Side-chain changes in a minibinder against a Wzt C-terminal domain-containing protein

The target was a Wzt C-terminal domain-containing protein from unclassified Candidatus Omnitrophota, possibly just one domain of it: MNQPVPKANAMLVCDYVITEHGTKKKSLIGIFENIGTESFPFIHSALSVYIKLTDAMGSFKFRLELIHLSTQKLAGQGEIPSLVTLPSPLLSHELVFNLRGLRFSDPGDYEFRIYANDRIFGQKKFVVGLIRPENR

The starting design was an 88-residue minibinder: MRSDAPLKTITASVDGYDPDLGQHSVDFTFTYRDGSTRVSEVIAFDVDDGFRAFVEVVRIMSARAARRGESIDVDLAAARRALEAGAR

The site centred on a target strand running from Tyr16 to Glu20, with His21 in the loop just beyond. The binder's third strand lay alongside it, with backbone hydrogen bonds from binder Val39 to target His21 and from binder Glu41 to target Thr19. Binder Phe28, Val42, Ala53 and Ile60 covered a largely nonpolar patch made of target Tyr16, Ile18 and Ile29, while binder Phe45 rested against target Ala46, Asn98, Leu99 and Arg100.

All structures and binding outcomes here were computed, with no measured affinities behind them. Each round made a variant of the incumbent, the best design up to that point, and ranked it against that design.

Round 1 combined I43S and R52S. With both present, the binder's hold on the target was predicted to loosen drastically. Binder Ile43, in the third strand, had rested against target Asn98, while binder Arg52, in the first helix, had only grazed target Tyr16 and Ser45. The variant could not be placed reliably on the target. Serine offers less nonpolar surface than isoleucine and favors strands less, which may have mattered, but the two changes were not separated. The starting design remained the incumbent.

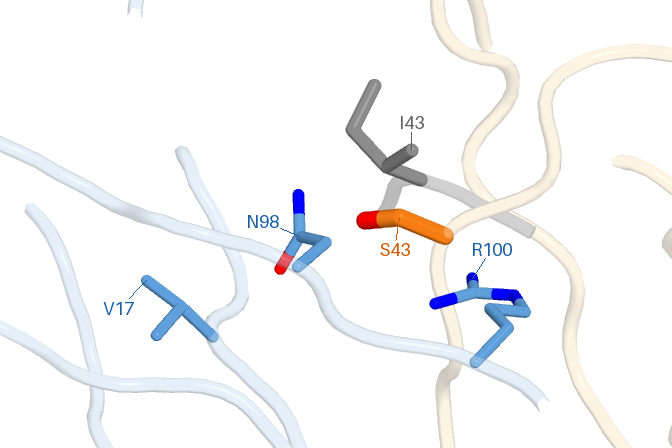
The I43S change beside target Val17, Asn98 and Arg100, with the old side chain in gray, the new one in orange and target residues in blue. Each close-up shows one of several predicted models, with close polar atoms joined by dashes; the text goes by what most predictions agree on, which may be fewer bonds.

Round 2 tried E41P. After this change, the binder was predicted to hold on far more loosely than the incumbent. The backbone of binder Glu41 had been hydrogen-bonded to target Thr19, and with proline there no dependable bound arrangement emerged. Proline lacks an amide hydrogen and fits poorly within a paired strand, although losing the glutamate side chain could also have contributed. The change was dropped.

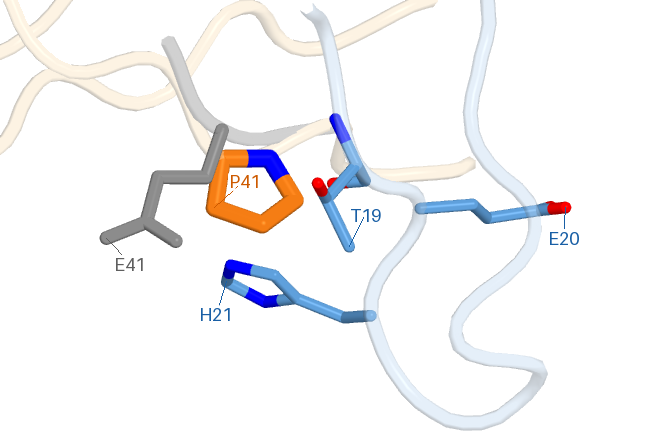
The E41P variant laid onto the earlier design's pose, near target Thr19, Glu20 and His21.

Round 3 put E41L at the same position. Think of it as a large downgrade to predicted binding. Again the binder had no trustworthy placement. Leucine can make the same backbone hydrogen bonds as glutamate, so the link to target Thr19 did not explain this result. It suggested that the side chain itself mattered, and binder Glu41 stayed.

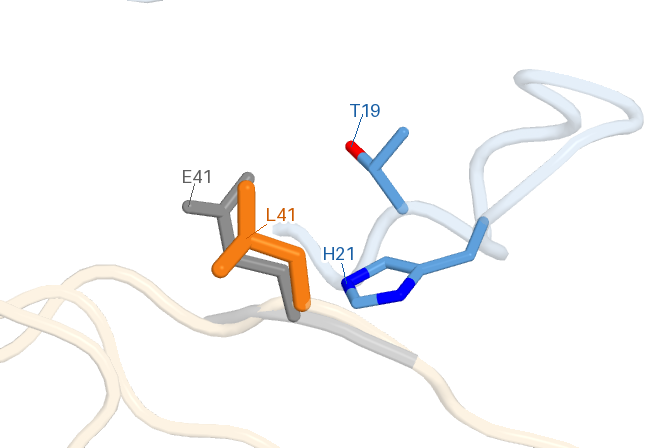
The E41L variant overlaid on the earlier design's pose, with target Thr19 and His21.

Round 4 swapped in G22E, and the design ended up a stronger binder in the prediction. Binder Gly22, in the second strand, had made no lasting contact with the target, whereas glutamate just reached target Arg100. The opposite charges suited each other, but with so light a contact, the gain may instead have come from replacing a flexible glycine and steadying the strand. The G22E variant became the incumbent.

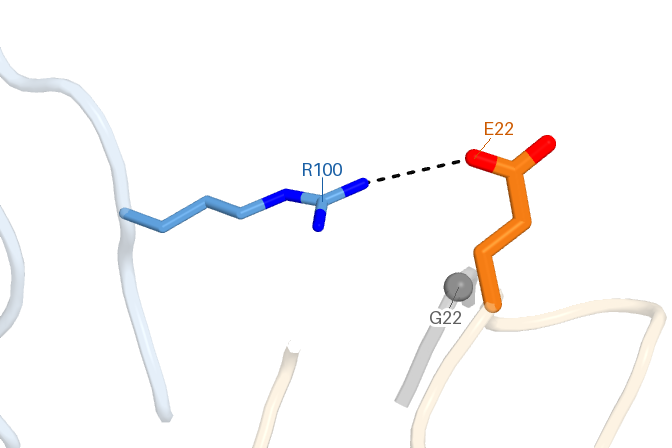
The G22E change shown with target Arg100.

Round 5 tested V39L. Against the target, this form was predicted to perform worse than the incumbent. Like the valine before it, binder Leu39 lay against target His21 and shared a backbone hydrogen bond with it, so the contacts gave no explanation. One possibility is that valine, which branches at its beta carbon, held the third strand in shape better. Valine was retained.

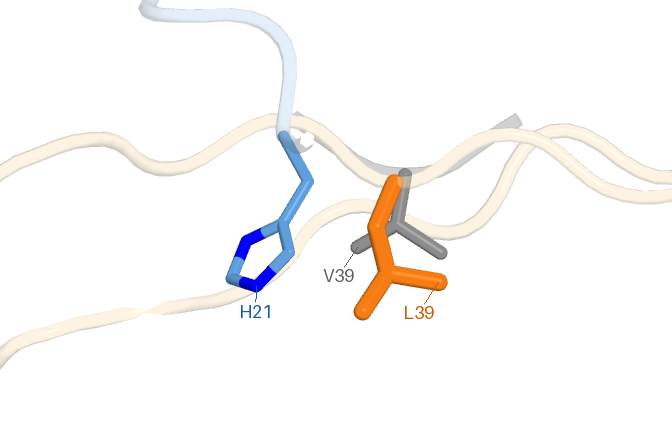
The V39L change next to target His21.

Round 6 brought E41I. With isoleucine present, the binder's modelled grip slackened sharply. Where binder Glu41 had paired with target Thr19, there was no longer a reliable complex to inspect. Isoleucine is very comfortable in strands, so poor strand preference could not account for all the losses at this position. A need for glutamate's charge or polarity would fit proline, leucine and isoleucine alike, though that remained an inference. The incumbent stood.

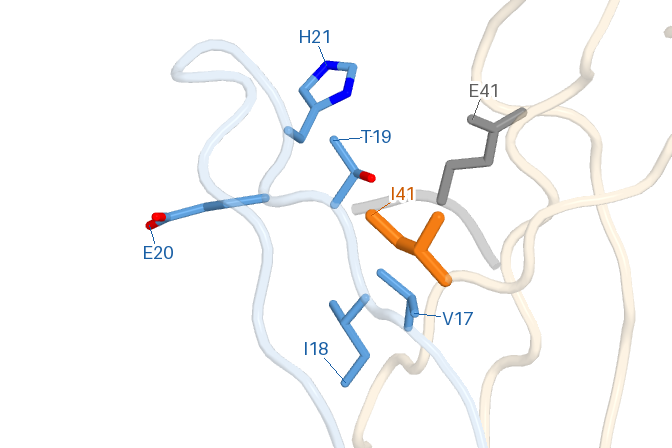
The E41I change alongside the target stretch from Val17 to His21.

Round 7 made F45E. After it, the binder was expected to hold the target more loosely than the incumbent did. From its loop, binder Phe45 had covered target Ala46, Asn98, Leu99 and Arg100, but glutamate merely brushed that arginine. Elsewhere, binder Ile43 gained a backbone hydrogen bond to target Arg100, and binder Asp49 settled against the same residue with a salt bridge. These new contacts apparently did not make up for the broad surface of the ring, and the change was discarded.

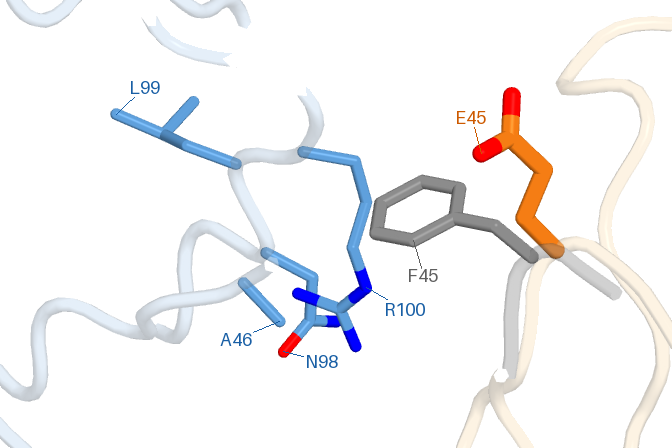
The F45E change among target Ala46, Asn98, Leu99 and Arg100.

Round 8 tried E22Q, which is best thought of as neutral for predicted binding. Binder Gln22 skimmed target Arg100 much as glutamate had, while binder Leu21 lost its contact with target Pro81. Since an uncharged side chain of similar size did about as well, the earlier gain over glycine probably did not depend on negative charge. The incumbent kept Glu22.

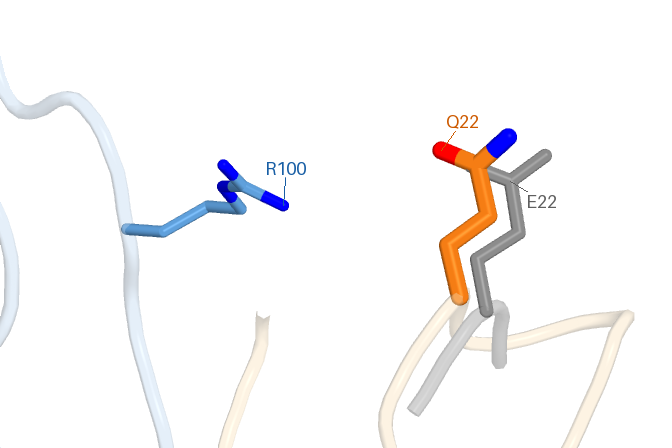
The E22Q change with target Arg100.

Round 9 swapped in E56Y, and the design ended up with about the same predicted binding as the incumbent. Binder Glu56, in the first helix, had touched target Ile29 while sitting near the like charge of target Asp15. Tyrosine hydrogen-bonded to that aspartate and lay against target Asp15, Tyr16 and Ile29, and binder Asp49 gained a hydrogen bond to target Tyr16. The interface looked richer, and the contacts did not reveal why no benefit followed. The change was not carried forward.

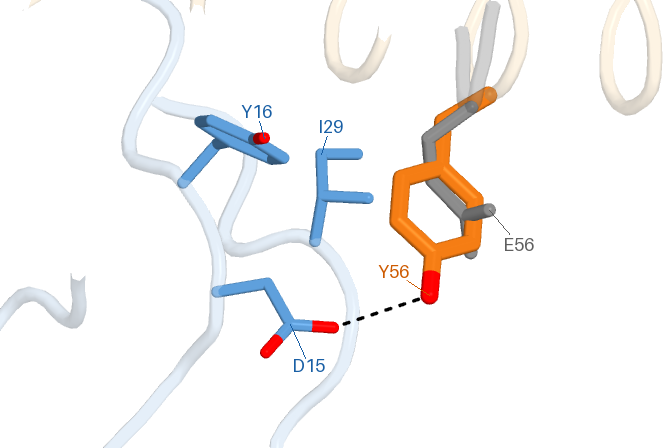
The E56Y change near target Asp15, Tyr16 and Ile29.

Round 10 paired S40Y with V42L, both in the third strand. Against the target, this form was computed to perform better than the incumbent. Binder Ser40 had made only glancing contact with target Ile18 through His21, whereas tyrosine lay along target Ile18, Thr19 and Glu20. Binder Leu42 kept valine's contacts with target Tyr16 and Ile18. Meanwhile, binder Phe28 came away from target Ile18, and binder Ile60 from target Ile29. The larger side chains plausibly covered the target strand more fully, but neither could be credited alone. Both joined G22E in the new incumbent.

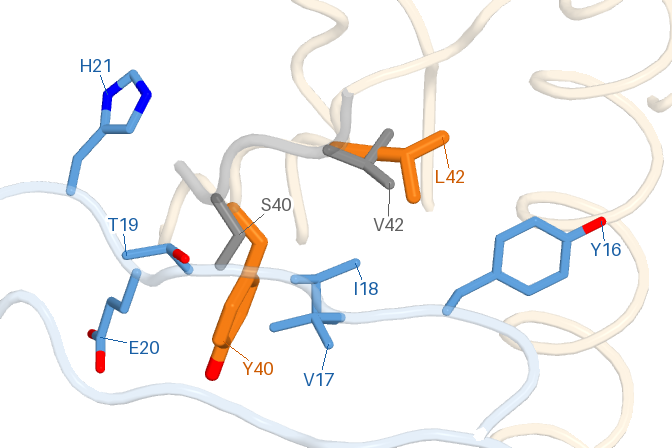
The S40Y and V42L changes along target Tyr16 through His21.

Round 11 introduced D27K. With that lysine in place, the binder's hold was predicted to weaken greatly. Binder Asp27, in the second strand, had hydrogen-bonded to target His21, and lysine found no stable partner on the target. Binder Leu42 also lost touch with target Tyr16, although binder Ala53 gained a backbone hydrogen bond to it. A short carboxylate can accept a hydrogen bond from histidine, which a long, positively charged lysine cannot, and that was a likely source of the loss. The aspartate stayed.

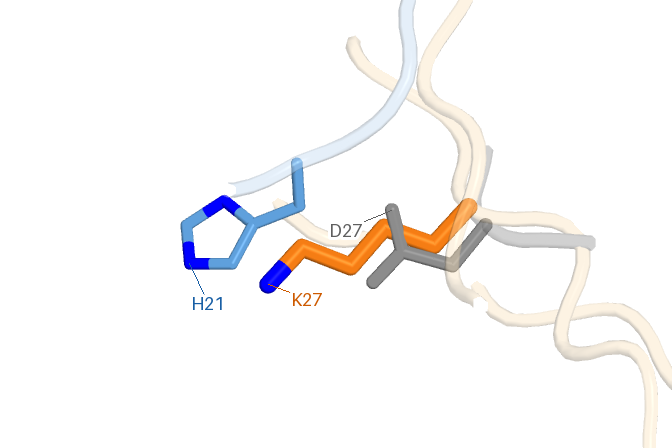
The D27K change beside target His21.

Round 12 combined Y40R and A53W. After these changes, the modelled hold was far looser than the incumbent's. Binder Tyr40 had covered target Ile18, Thr19 and Glu20, and binder Ala53, in the first helix, had sat against target Tyr16. The variant settled into no convincing position on the target. Arginine may have been a poor substitute for the ring, or tryptophan too bulky for a space that held a methyl group, or both. Neither change was kept.

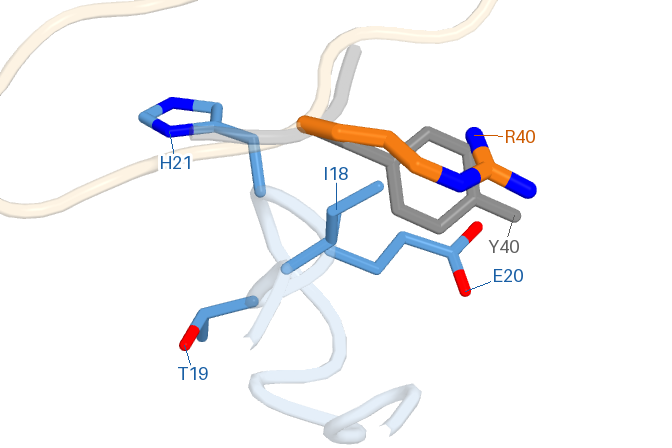
The Y40R change with target Ile18, Thr19, Glu20 and His21.

Round 13 tested F45Y. Think of this one as making no real difference to computed binding. In the incumbent of the time, binder Phe45 leaned on target Asn98 and Arg100, and tyrosine did the same. Set beside the glutamate result, this suggested that the aromatic ring was the useful feature and that an added hydroxyl was simply tolerated. Phenylalanine remained.

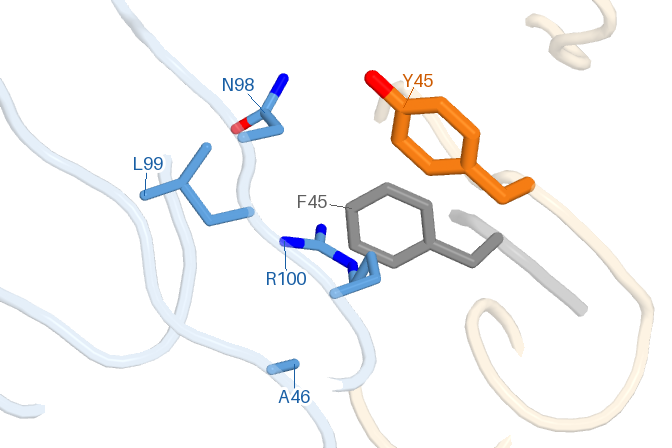
The F45Y change beside target Ala46, Asn98, Leu99 and Arg100.

Round 14 swapped in V39Y and R52Y, and the design came out a weaker predicted binder. Binder Tyr39 preserved both the backbone hydrogen bond and the close contact with target His21. Binder Arg52, which by now hydrogen-bonded to target Ser45, gave way to a tyrosine that scarcely reached target Tyr16. Losing the beta-branched valine would fit the V39L result, but a contribution from position 52 could not be excluded. The incumbent was unchanged.

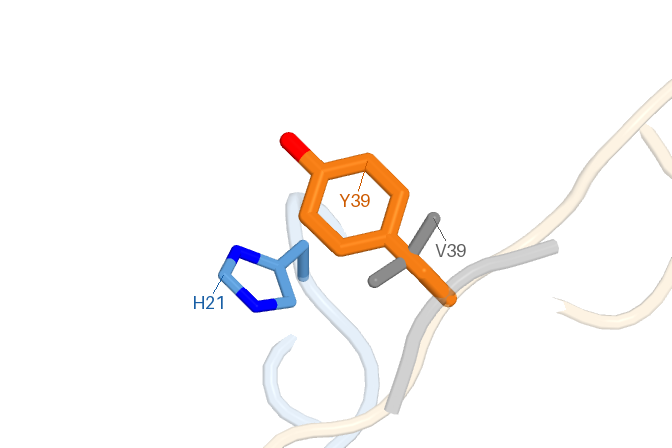
The V39Y change near target His21.

Round 15 tried V39T. Against the target, the threonine form was predicted to perform on a par with the incumbent. Binder Thr39 met target His21 just as valine had, backbone hydrogen bond included. Threonine is more polar than valine but shares its size and branching, so compact shape seemed to matter more here than hydrophobicity. With nothing gained, valine stayed.

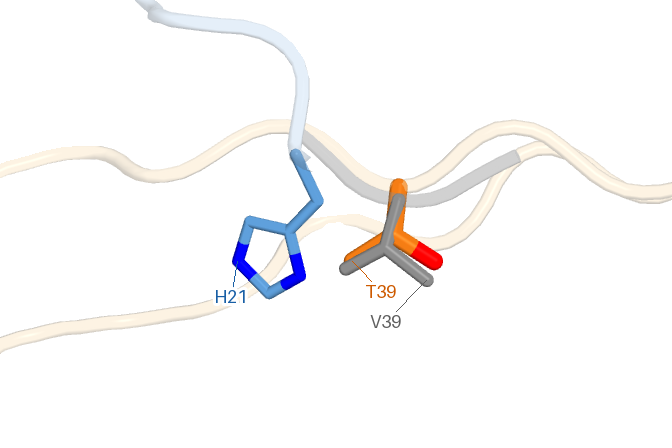
The V39T change shown with target His21.

Round 16 made R52Q. With glutamine present, the binder's grip was expected to stay about the same. The hydrogen bond from binder Arg52 to target Ser45 was replaced by faint contacts with target Tyr16 and Ser45, and binder Arg38 lost its salt bridge to target Glu20. Neither interaction appeared essential, perhaps because water competes well for such polar groups. The incumbent kept its arginine.

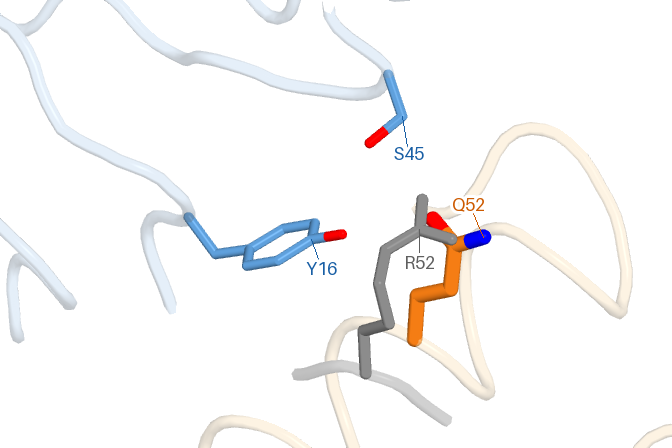
The R52Q change near target Tyr16 and Ser45.

Round 17 introduced D49H. After this change, the binder was predicted to hold on far more tightly than the incumbent. Binder Asp49, in the first helix, had hardly reached target Tyr16 and Ala46, whereas histidine nestled against both. Binder Phe28 also regained its contact with target Ile18, and binder Glu56 no longer sat near target Asp15 or against target Ile29. A mostly uncharged ring probably suited an aromatic side chain and a methyl group better than a carboxylate did, since a charge is costly to shield from water. D49H was carried into the new incumbent.

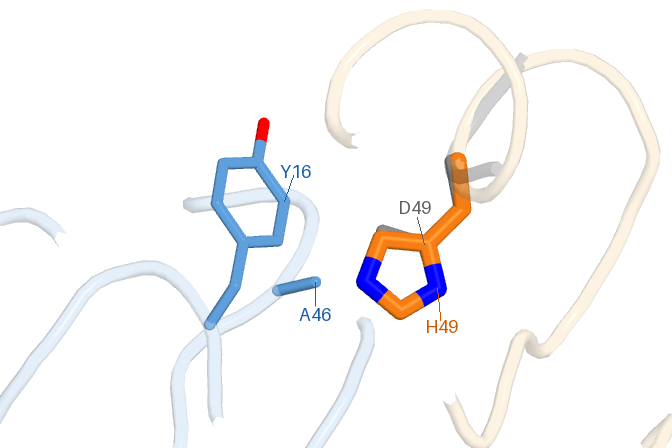
The D49H change beside target Tyr16 and Ala46.

Round 18 tested E56R, which can be read as a neutral change for modelled binding. Binder Glu56 now rested on target Tyr16. Arginine kept that contact, reached target Ile29 and formed a salt bridge with target Asp15. As with tyrosine at this position, the extra contacts brought no clear advantage, possibly because ordering and desolvating a larger side chain cost about what they returned. Glutamate was retained.

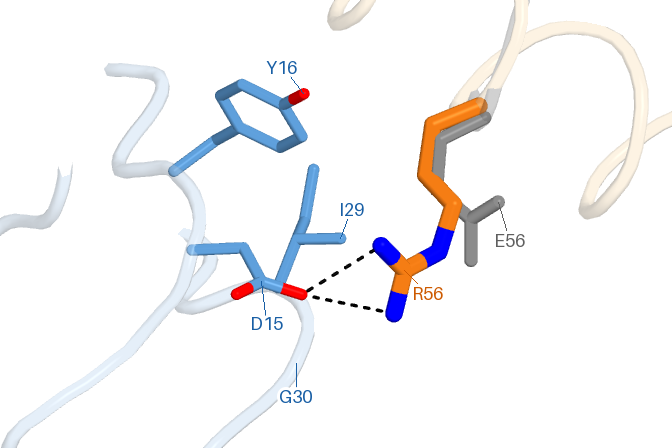
The E56R change with target Asp15, Tyr16, Ile29 and Gly30.

Round 19 swapped in D27E and F45R, and the design ended up a far weaker binder by prediction. Binder Glu27 still touched target His21 but lacked the hydrogen bond that aspartate had made. Binder Phe45 had spanned target Ala46, Asn98, Leu99 and Arg100, while arginine kept only the last of these, bringing positive charges close together. Binder Arg52 also lost its hydrogen bond to target Ser45. Repulsion, the missing ring and an overlong acid were all plausible causes, and the pairing left their shares unknown. Both changes were rejected.

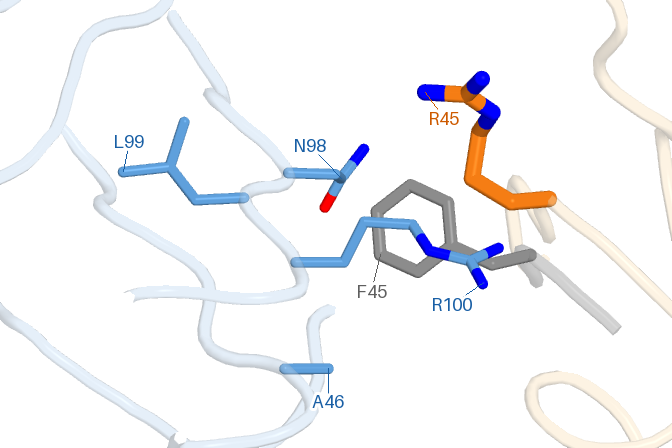
The F45R change near target Ala46, Asn98, Leu99 and Arg100.

The best design overall carried G22E, S40Y, V42L and D49H. It had a confidently modelled interface and ranked far above the start for predicted binding: MRSDAPLKTITASVDGYDPDLEQHSVDFTFTYRDGSTRVYELIAFDVDHGFRAFVEVVRIMSARAARRGESIDVDLAAARRALEAGAR

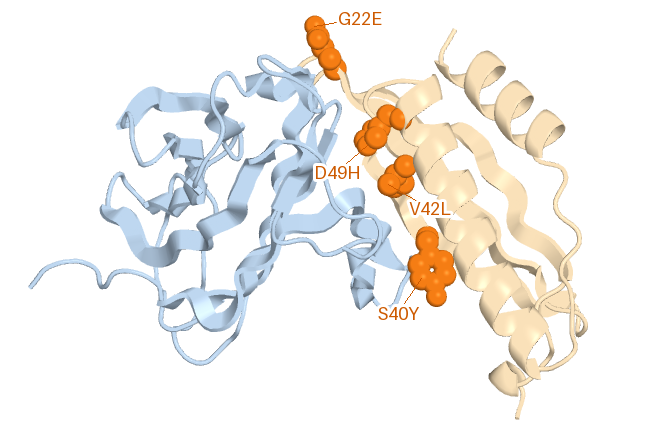
The whole final complex, with the target in pale blue, the binder in pale orange and the side chains that differ from the start as orange spheres.

For this target, the predictions favored a binder strand paired through its backbone with target Thr19 and His21, with rings and nonpolar side chains covering the surface around it. On that binder strand, they preferred a small beta-branched residue at 39, either valine or threonine, and glutamate at 41. Binder Tyr40 and Leu42, taken as a pair, suited the target stretch from Tyr16 to Glu20. Around the strand, they favored binder His49 against target Tyr16 and Ala46, which gave the largest single gain, phenylalanine or tyrosine at binder position 45 against target Asn98 and Arg100, and binder Asp27 as a hydrogen-bond partner for target His21. Binder Glu22 formed a salt bridge with target Arg100 in the final model, although glutamine had served about as well when tried.

The predictions argued against proline, leucine or isoleucine at binder position 41, leucine at 39, lysine at 27, glycine at 22 and glutamate in place of the ring at 45. Serine at 43, tyrosine at 39, arginine at 40 or 45, tryptophan at 53, glutamate at 27 and serine or tyrosine at 52 appeared only in losing pairs, so they deserve caution without individual blame. Extra bonds from binder position 56 to target Asp15 earned no clear predicted benefit. The better-ranked designs kept the strand pairing intact and covered the target's Tyr16, Ile18 and Ala46 with side chains that fitted them closely.